# Side-chain changes in a minibinder against a DUF3291 protein

The target was a DUF3291 domain-containing protein from Bacillales.

Target sequence: MALVSIYTVGRLNHHNDHPASREFFQVGNEVYRQATKSGLIEAFSPEGVPFPEETVKGIGSPILTLTVWRSLQSLYRFTYSGQHMQALRDRSRWIEPYPKKHLSYVVWWTEKVNDVSWEEAFKRYNYYIQHGPTPFAFDFKHAFDEKGEMFLIK

Starting minibinder, 65 residues: SKKKLKKWLERFLKKIEKEGPKDKNVLASEVYQQYIITYSFSSDDDDEEDKEIEKIFNKVIKLLN

In silico complex, binder last:
Amino acid sequence: MALVSIYTVGRLNHHNDHPASREFFQVGNEVYRQATKSGLIEAFSPEGVPFPEETVKGIGSPILTLTVWRSLQSLYRFTYSGQHMQALRDRSRWIEPYPKKHLSYVVWWTEKVNDVSWEEAFKRYNYYIQHGPTPFAFDFKHAFDEKGEMFLIK
Amino acid sequence: SKKKLKKWLERFLKKIEKEGPKDKNVLASEVYQQYIITYSFSSDDDDEEDKEIEKIFNKVIKLLN
Repeated sequence: MALVSIYTVGRLNHHNDHPASREFFQVGNEVYRQATKSGLIEAFSPEGVPFPEETVKGIGSPILTLTVWRSLQSLYRFTYSGQHMQALRDRSRWIEPYPKKHLSYVVWWTEKVNDVSWEEAFKRYNYYIQHGPTPFAFDFKHAFDEKGEMFLIK
Repeated sequence: SKKKLKKWLERFLKKIEKEGPKDKNVLASEVYQQYIITYSFSSDDDDEEDKEIEKIFNKVIKLLN
């Protein structure tokens, strides 16, 4: 019925052509390929996007992702299994610790892929940072159903 | 598609060579993401096209380093 969107934000801890940076992008290619088999509907290129100020300072490249999924359950299972779970365990090899206290992603319910844009993603993330998890913008530990009620993702 | 990615990279390379890059880390993020998204959704195998794309891709990333 409803789709689910997720925006993630981070920054590499090495310069762009460093072996660690190239390794991260090779892993990313494989992880995205797994995602296309696991409920991923759409992935948005950050080409021409006004990157958030906090992501553009530092040694390595900002990493912004915006994807749309068939369901919250499929996104959750993908995130914490397979090659993506291995990447989460190894992330300190590639990813600078994010300087803000908040989680480096936000999730929200989406009616149609056409409703999704980088501007909408930034609005959802800023709302999440300002207010914490709500039905408008949430995280996996504090998830909301389509009616706006909290529940635990199983 | 891979054909679209190759054309995109060729235009991008010409722009960087002519004007010089601004915000190298942001541009590199765009290039890597375009590559990843294209290859993640592609099932076609064409060794010659892949070699051509990789050559241009590596040249672009080197200029953005």

The site on the target combined a helical face (F25, Y32, T36), strand residues around A43 and P62, and loops carrying N16, D17 and E47. The binder met it mainly with the second of its three helices. All structures and binding outcomes were computed, not measured. Each variant was compared with its parent, the best design up to that point.

## Y to Q at position 32 and I to T at position 37

Predicted affinity decreased sharply with these helix 2 mutations. In the parent, binder Y32 lay against target F25, and I37 against target A43 and S45. Both replacements offered less nonpolar surface, a plausible cost, but the variant could not be placed reliably.

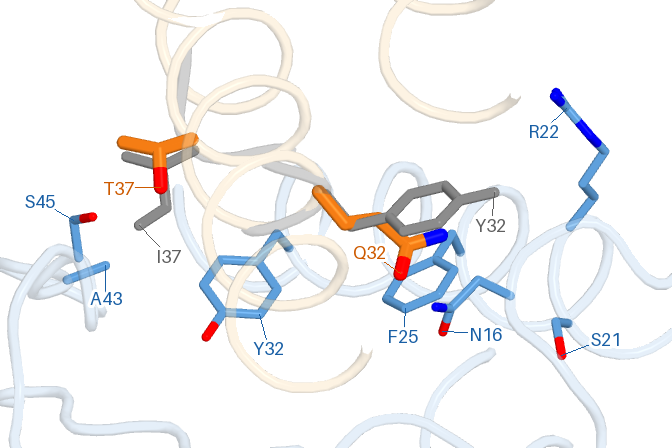
Y to Q at position 32 and I to T at position 37, overlaid on the parent's pose, with old side chains gray, new ones orange and target residues, including F25, Y32 and A43, blue. Dashes in these pictures mark polar contacts in a single prediction; the text goes by what most predictions agree on, which may be fewer bonds.

## Y to F at position 32 and N to H at position 65

This pair was predicted to weaken binding. F preserved the ring that had met target F25 but lacked the hydroxyl, while H replaced the terminal N65, which had hydrogen-bonded to the backbone of target D17. The resulting pose was uncertain, and neither mutation could be singled out.

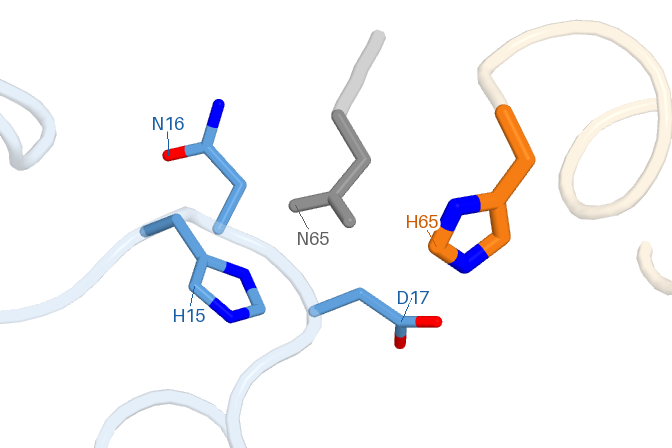
N to H at position 65, overlaid on the parent's pose near target H15, N16 and D17.

## Q to R at position 34

Predicted binding was improved, and this variant became the parent. On helix 2, Q34 had hydrogen-bonded to target S45. R34 rested against that serine and formed a salt bridge with target E47, so a long, positive side chain appeared to suit this acidic loop.

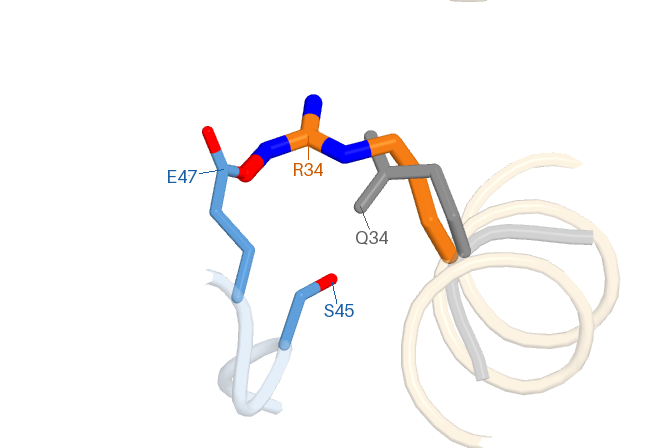
Q to R at position 34, with target S45 and E47.

## I to T at position 37

Alone, this mutation was predicted to be strongly deleterious. I37 had sat against target Y32 and A43, whereas the variant had no dependable pose. Threonine, though also branched, was probably too small and polar for that patch.

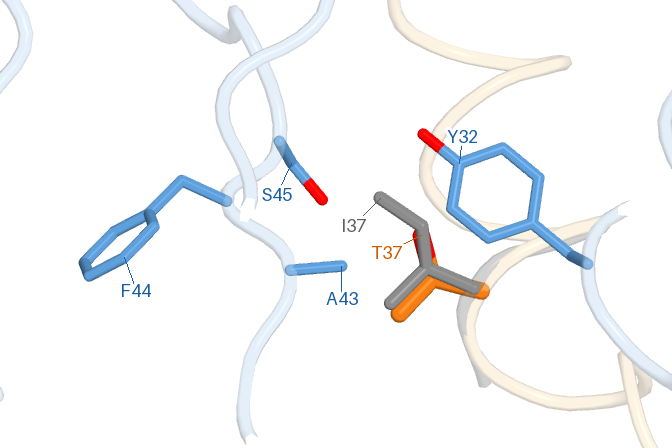
I to T at position 37, superimposed on the parent's pose beside target Y32 and A43.

## I to M at position 37

Methionine also greatly decreased predicted affinity. M37 still met target Y32 and A43 and added F44 and S45. Elsewhere, binder Y32 and S40 gained hydrogen bonds, while F41 lost touch with target I41 and E42. Isoleucine's shape, or the seating of F41, may have mattered more than the added contacts.

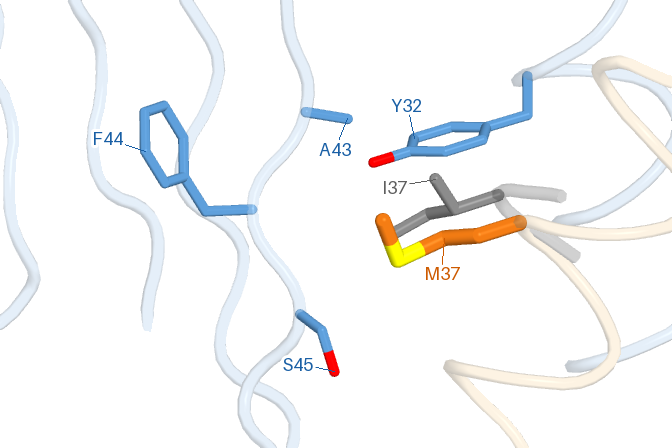
I to M at position 37, with target Y32, A43, F44 and S45.

## N to S at position 25 and S to Q at position 29

Predicted binding was greatly reduced by these helix 2 mutations. N25 had made hydrogen bonds with target N16, I59 and S61, and S29 with the backbone of target P62. No reliable complex emerged; serine may have been too short at one position, or glutamine too long at the other.

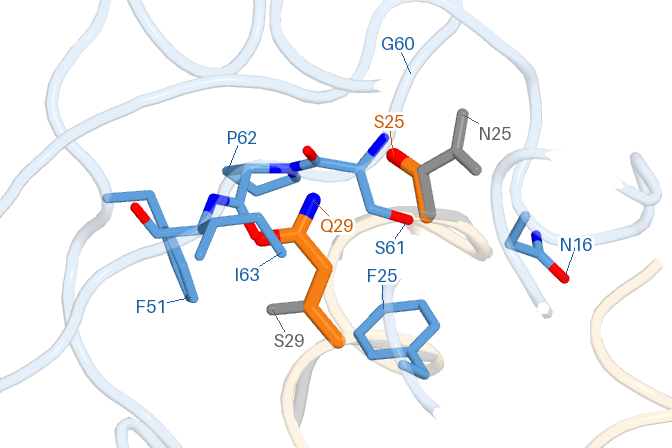
N to S at position 25 and S to Q at position 29, overlaid on the parent's pose near target N16, S61 and P62.

## L to Y at position 64 and N to H at position 65

These C-terminal mutations were predicted to weaken binding severely. The backbone of binder L64 had hydrogen-bonded to target N16, and N65 had touched target D17. Bulkier rings may have fitted poorly there, but the variant's placement was too uncertain to tell.

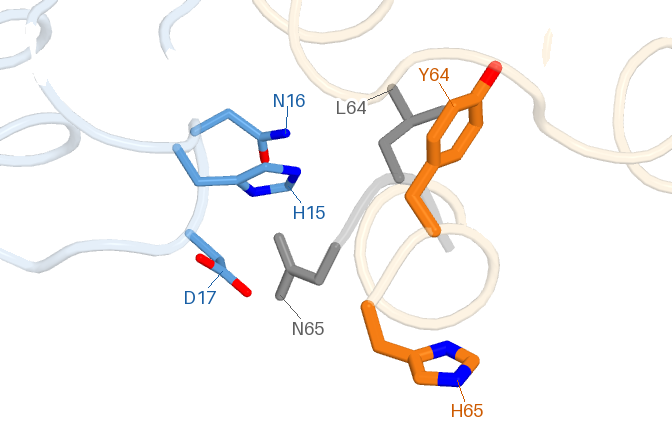
L to Y at position 64 and N to H at position 65, set on the parent's pose beside target N16 and D17.

## N to Y at position 25 and S to E at position 40

A large decrease in predicted affinity followed. Tyrosine removed the amide that had linked target N16 and I59, and glutamate introduced charge where the small S40 had met target Y32. Either could have contributed, and no trustworthy pose was obtained.

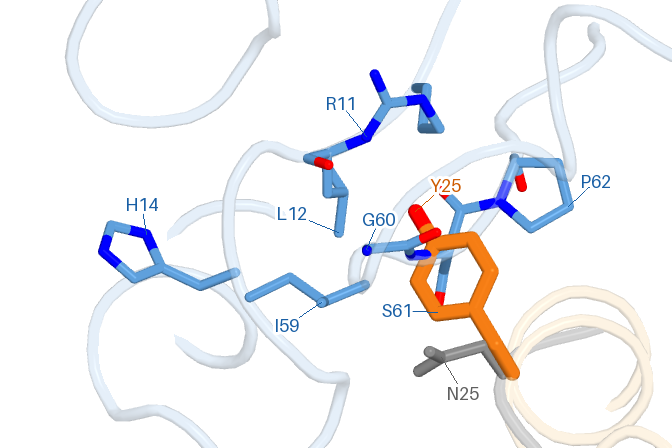
N to Y at position 25, overlaid on the parent's pose near target I59, G60 and S61.

## F to K at position 12 and N to Q at position 65

This pair was predicted to be beneficial, and both mutations were carried forward. Position 12, on helix 1, had no persistent target contact before or after, and Q65 touched target D17 as N65 had. These contacts did not explain the gain.

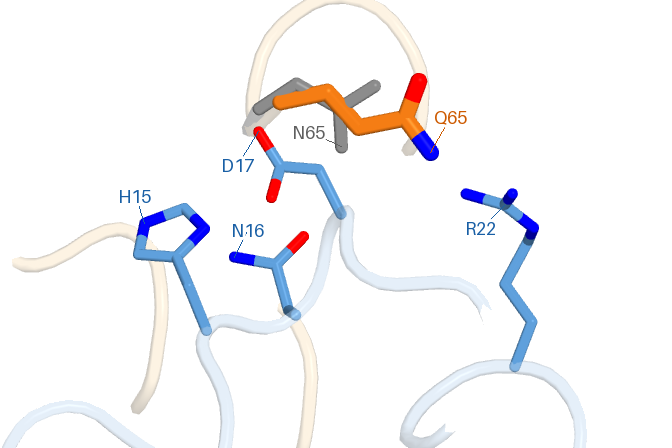
N to Q at position 65, with target N16, D17 and R22.

## E to T at position 30 and I to Y at position 36

Predicted binding was essentially unchanged, so the parent was retained. On helix 2, T30 still touched target E47 but lost target F51 and the hydrogen bond to the G48 backbone. Y36 gave up contact with target Y32 and bonded to the backbone of target F25, while binder Q33 also gained hydrogen bonds. Gains and losses may have cancelled.

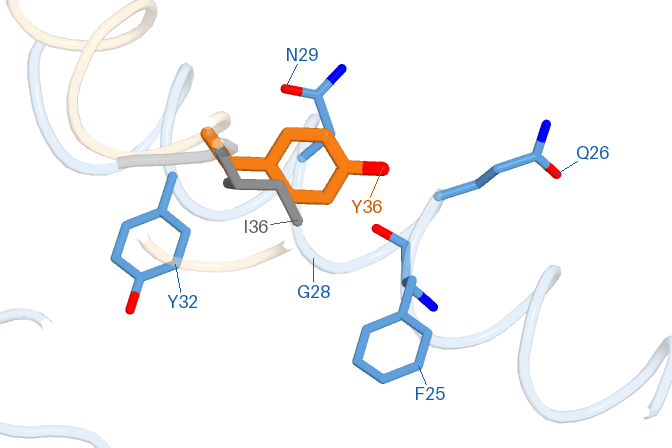
I to Y at position 36, with target F25, G28, N29 and Y32.

## V to K at position 26 and S to A at position 40

Predicted affinity increased, making this variant the parent. V26 had lain against target F51 and P62; K26 kept the P62 contact and hydrogen-bonded to the backbone of target V49. A40 met target Y32 as serine had. The new bond, alanine's nonpolar, helix-favoring character, or both could have helped.

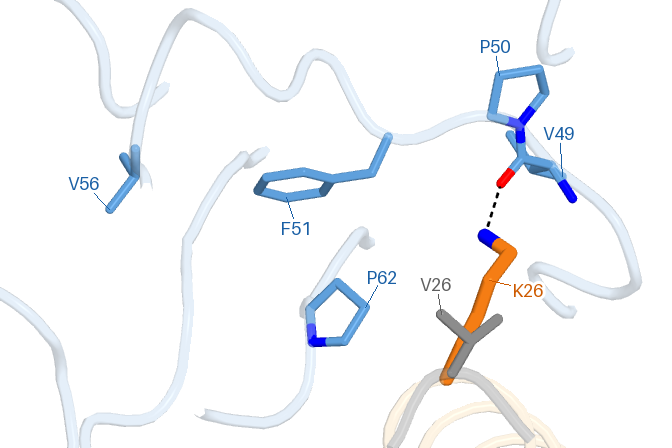
V to K at position 26, with target V49, F51 and P62.

## E to K at position 17 and I to Q at position 37

Together these were predicted to be highly deleterious. E17, on helix 1, had no consistent target contact, whereas I37 had met target Y32 and A43. The variant lacked a credible pose. Earlier results made position 37 the likelier cause, although this pair did not isolate it.

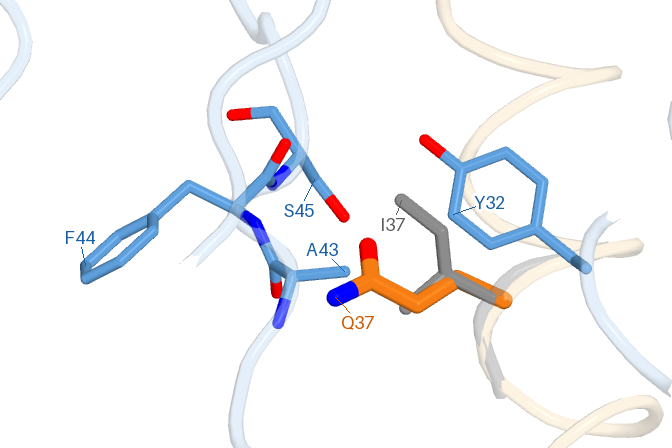
I to Q at position 37, superimposed on the parent's pose near target Y32 and A43.

## N to Y at position 25 and E to I at position 30

This combination reduced predicted binding. Y25 kept hydrogen bonds with target H15 and S61 but lost those with N16 and I59. I30 gained contact with target F51 but lost the bond to the G48 backbone. Binder A28 and I36 also lost contacts. The new packing apparently could not make up for these losses.

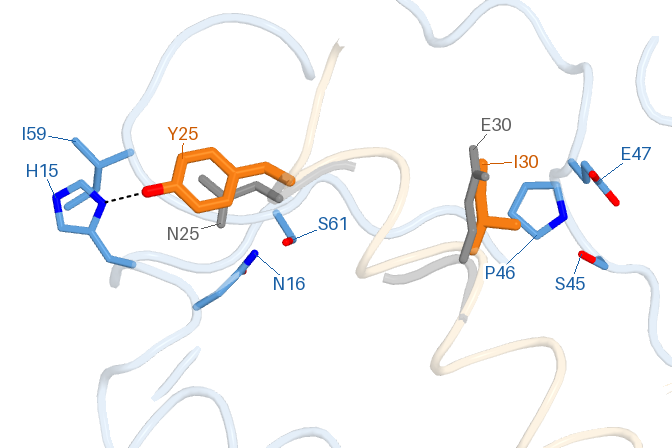
N to Y at position 25 and E to I at position 30, with target H15, N16, E47 and S61.

## F to Y at position 41 and Q to D at position 65

Predicted affinity decreased steeply. F41, on helix 2, had nestled against target T36 and L40 through A43, and Q65 against target D17. With no reliable pose, both a hydroxyl in the F41 patch and repulsion between the aspartates remained possible causes.

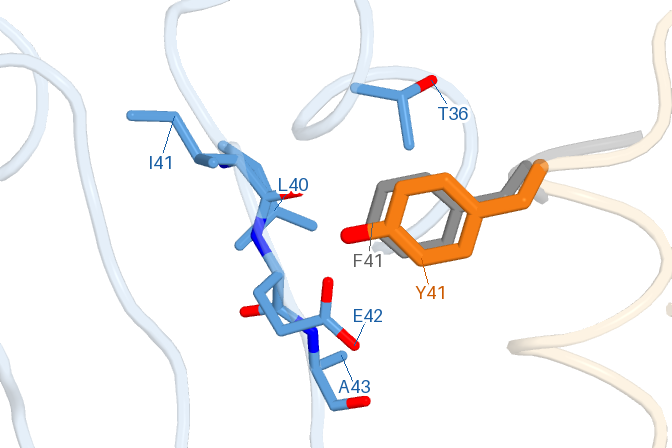
F to Y at position 41, overlaid on the parent's pose among target T36, L40 and A43.

## Q to N at position 65

This reversion was predicted to be neutral, and Q65 was kept. Either amide touched target D17, while binder N25 exchanged its hydrogen bond to target H15 for simple contact. The result suggested that K12 had supplied the earlier gain when positions 12 and 65 changed together.

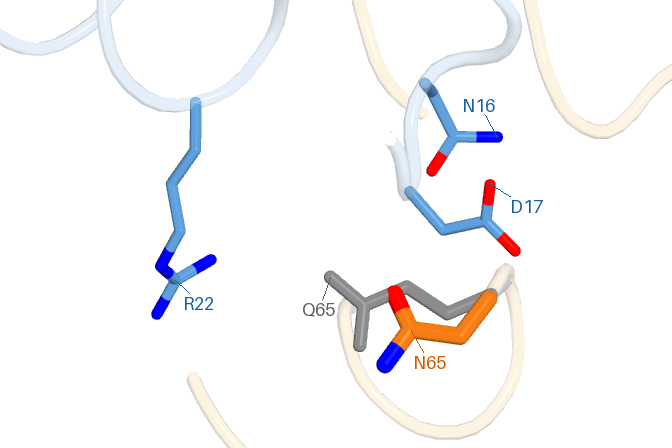
Q to N at position 65, with target N16, D17 and R22.

## F to Y at position 41

The added hydroxyl alone was predicted to weaken binding greatly. Y41 hydrogen-bonded to the backbone of target A43 but lost phenylalanine's broad packing, and binder N25 lost its bond to target H15. The new polar contact seemed a poor exchange for a well-seated ring.

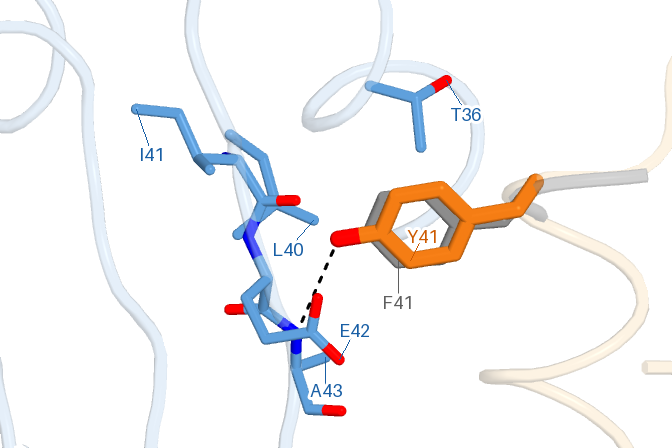
F to Y at position 41, with target T36 and L40 through A43.

## The final design and what the target favored

The best design combined F to K at position 12, V to K at position 26, Q to R at position 34, S to A at position 40 and N to Q at position 65. Its complex was modelled with confidence, and predicted binding was greatly improved over the start.

Final sequence: SKKKLKKWLERKLKKIEKEGPKDKNKLASEVYQRYIITYAFSSDDDDEEDKEIEKIFNKVIKLLQ

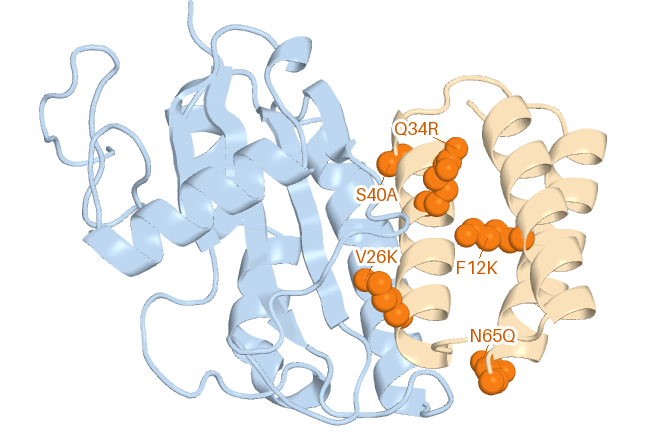
The final complex, with the target pale blue, the binder pale orange and side chains that differ from the start as orange spheres.

The predictions favored an interface carried by binder helix 2, with closely fitting nonpolar side chains: I37 against target Y32 and A43, and F41 against target T36 and L40 through A43. At the helix's other end, they favored keeping the compact hydrogen-bonding residues N25 and S29, though these were changed only in double mutants.

Positive charge was favored near target E47, which formed salt bridges with both R34 and K12 in the final model. Binder K26 and A40 were favored as a pair, position 65 accepted either amide, and T30 with Y36 was tolerated.

The predictions argued against T, M and probably Q at position 37, against Y at position 41, and against tyrosine and histidine together at the C-terminus. Added contacts brought no predicted benefit when they cost the packing of F41 or the hydrogen bonds of N25 to target N16 and I59.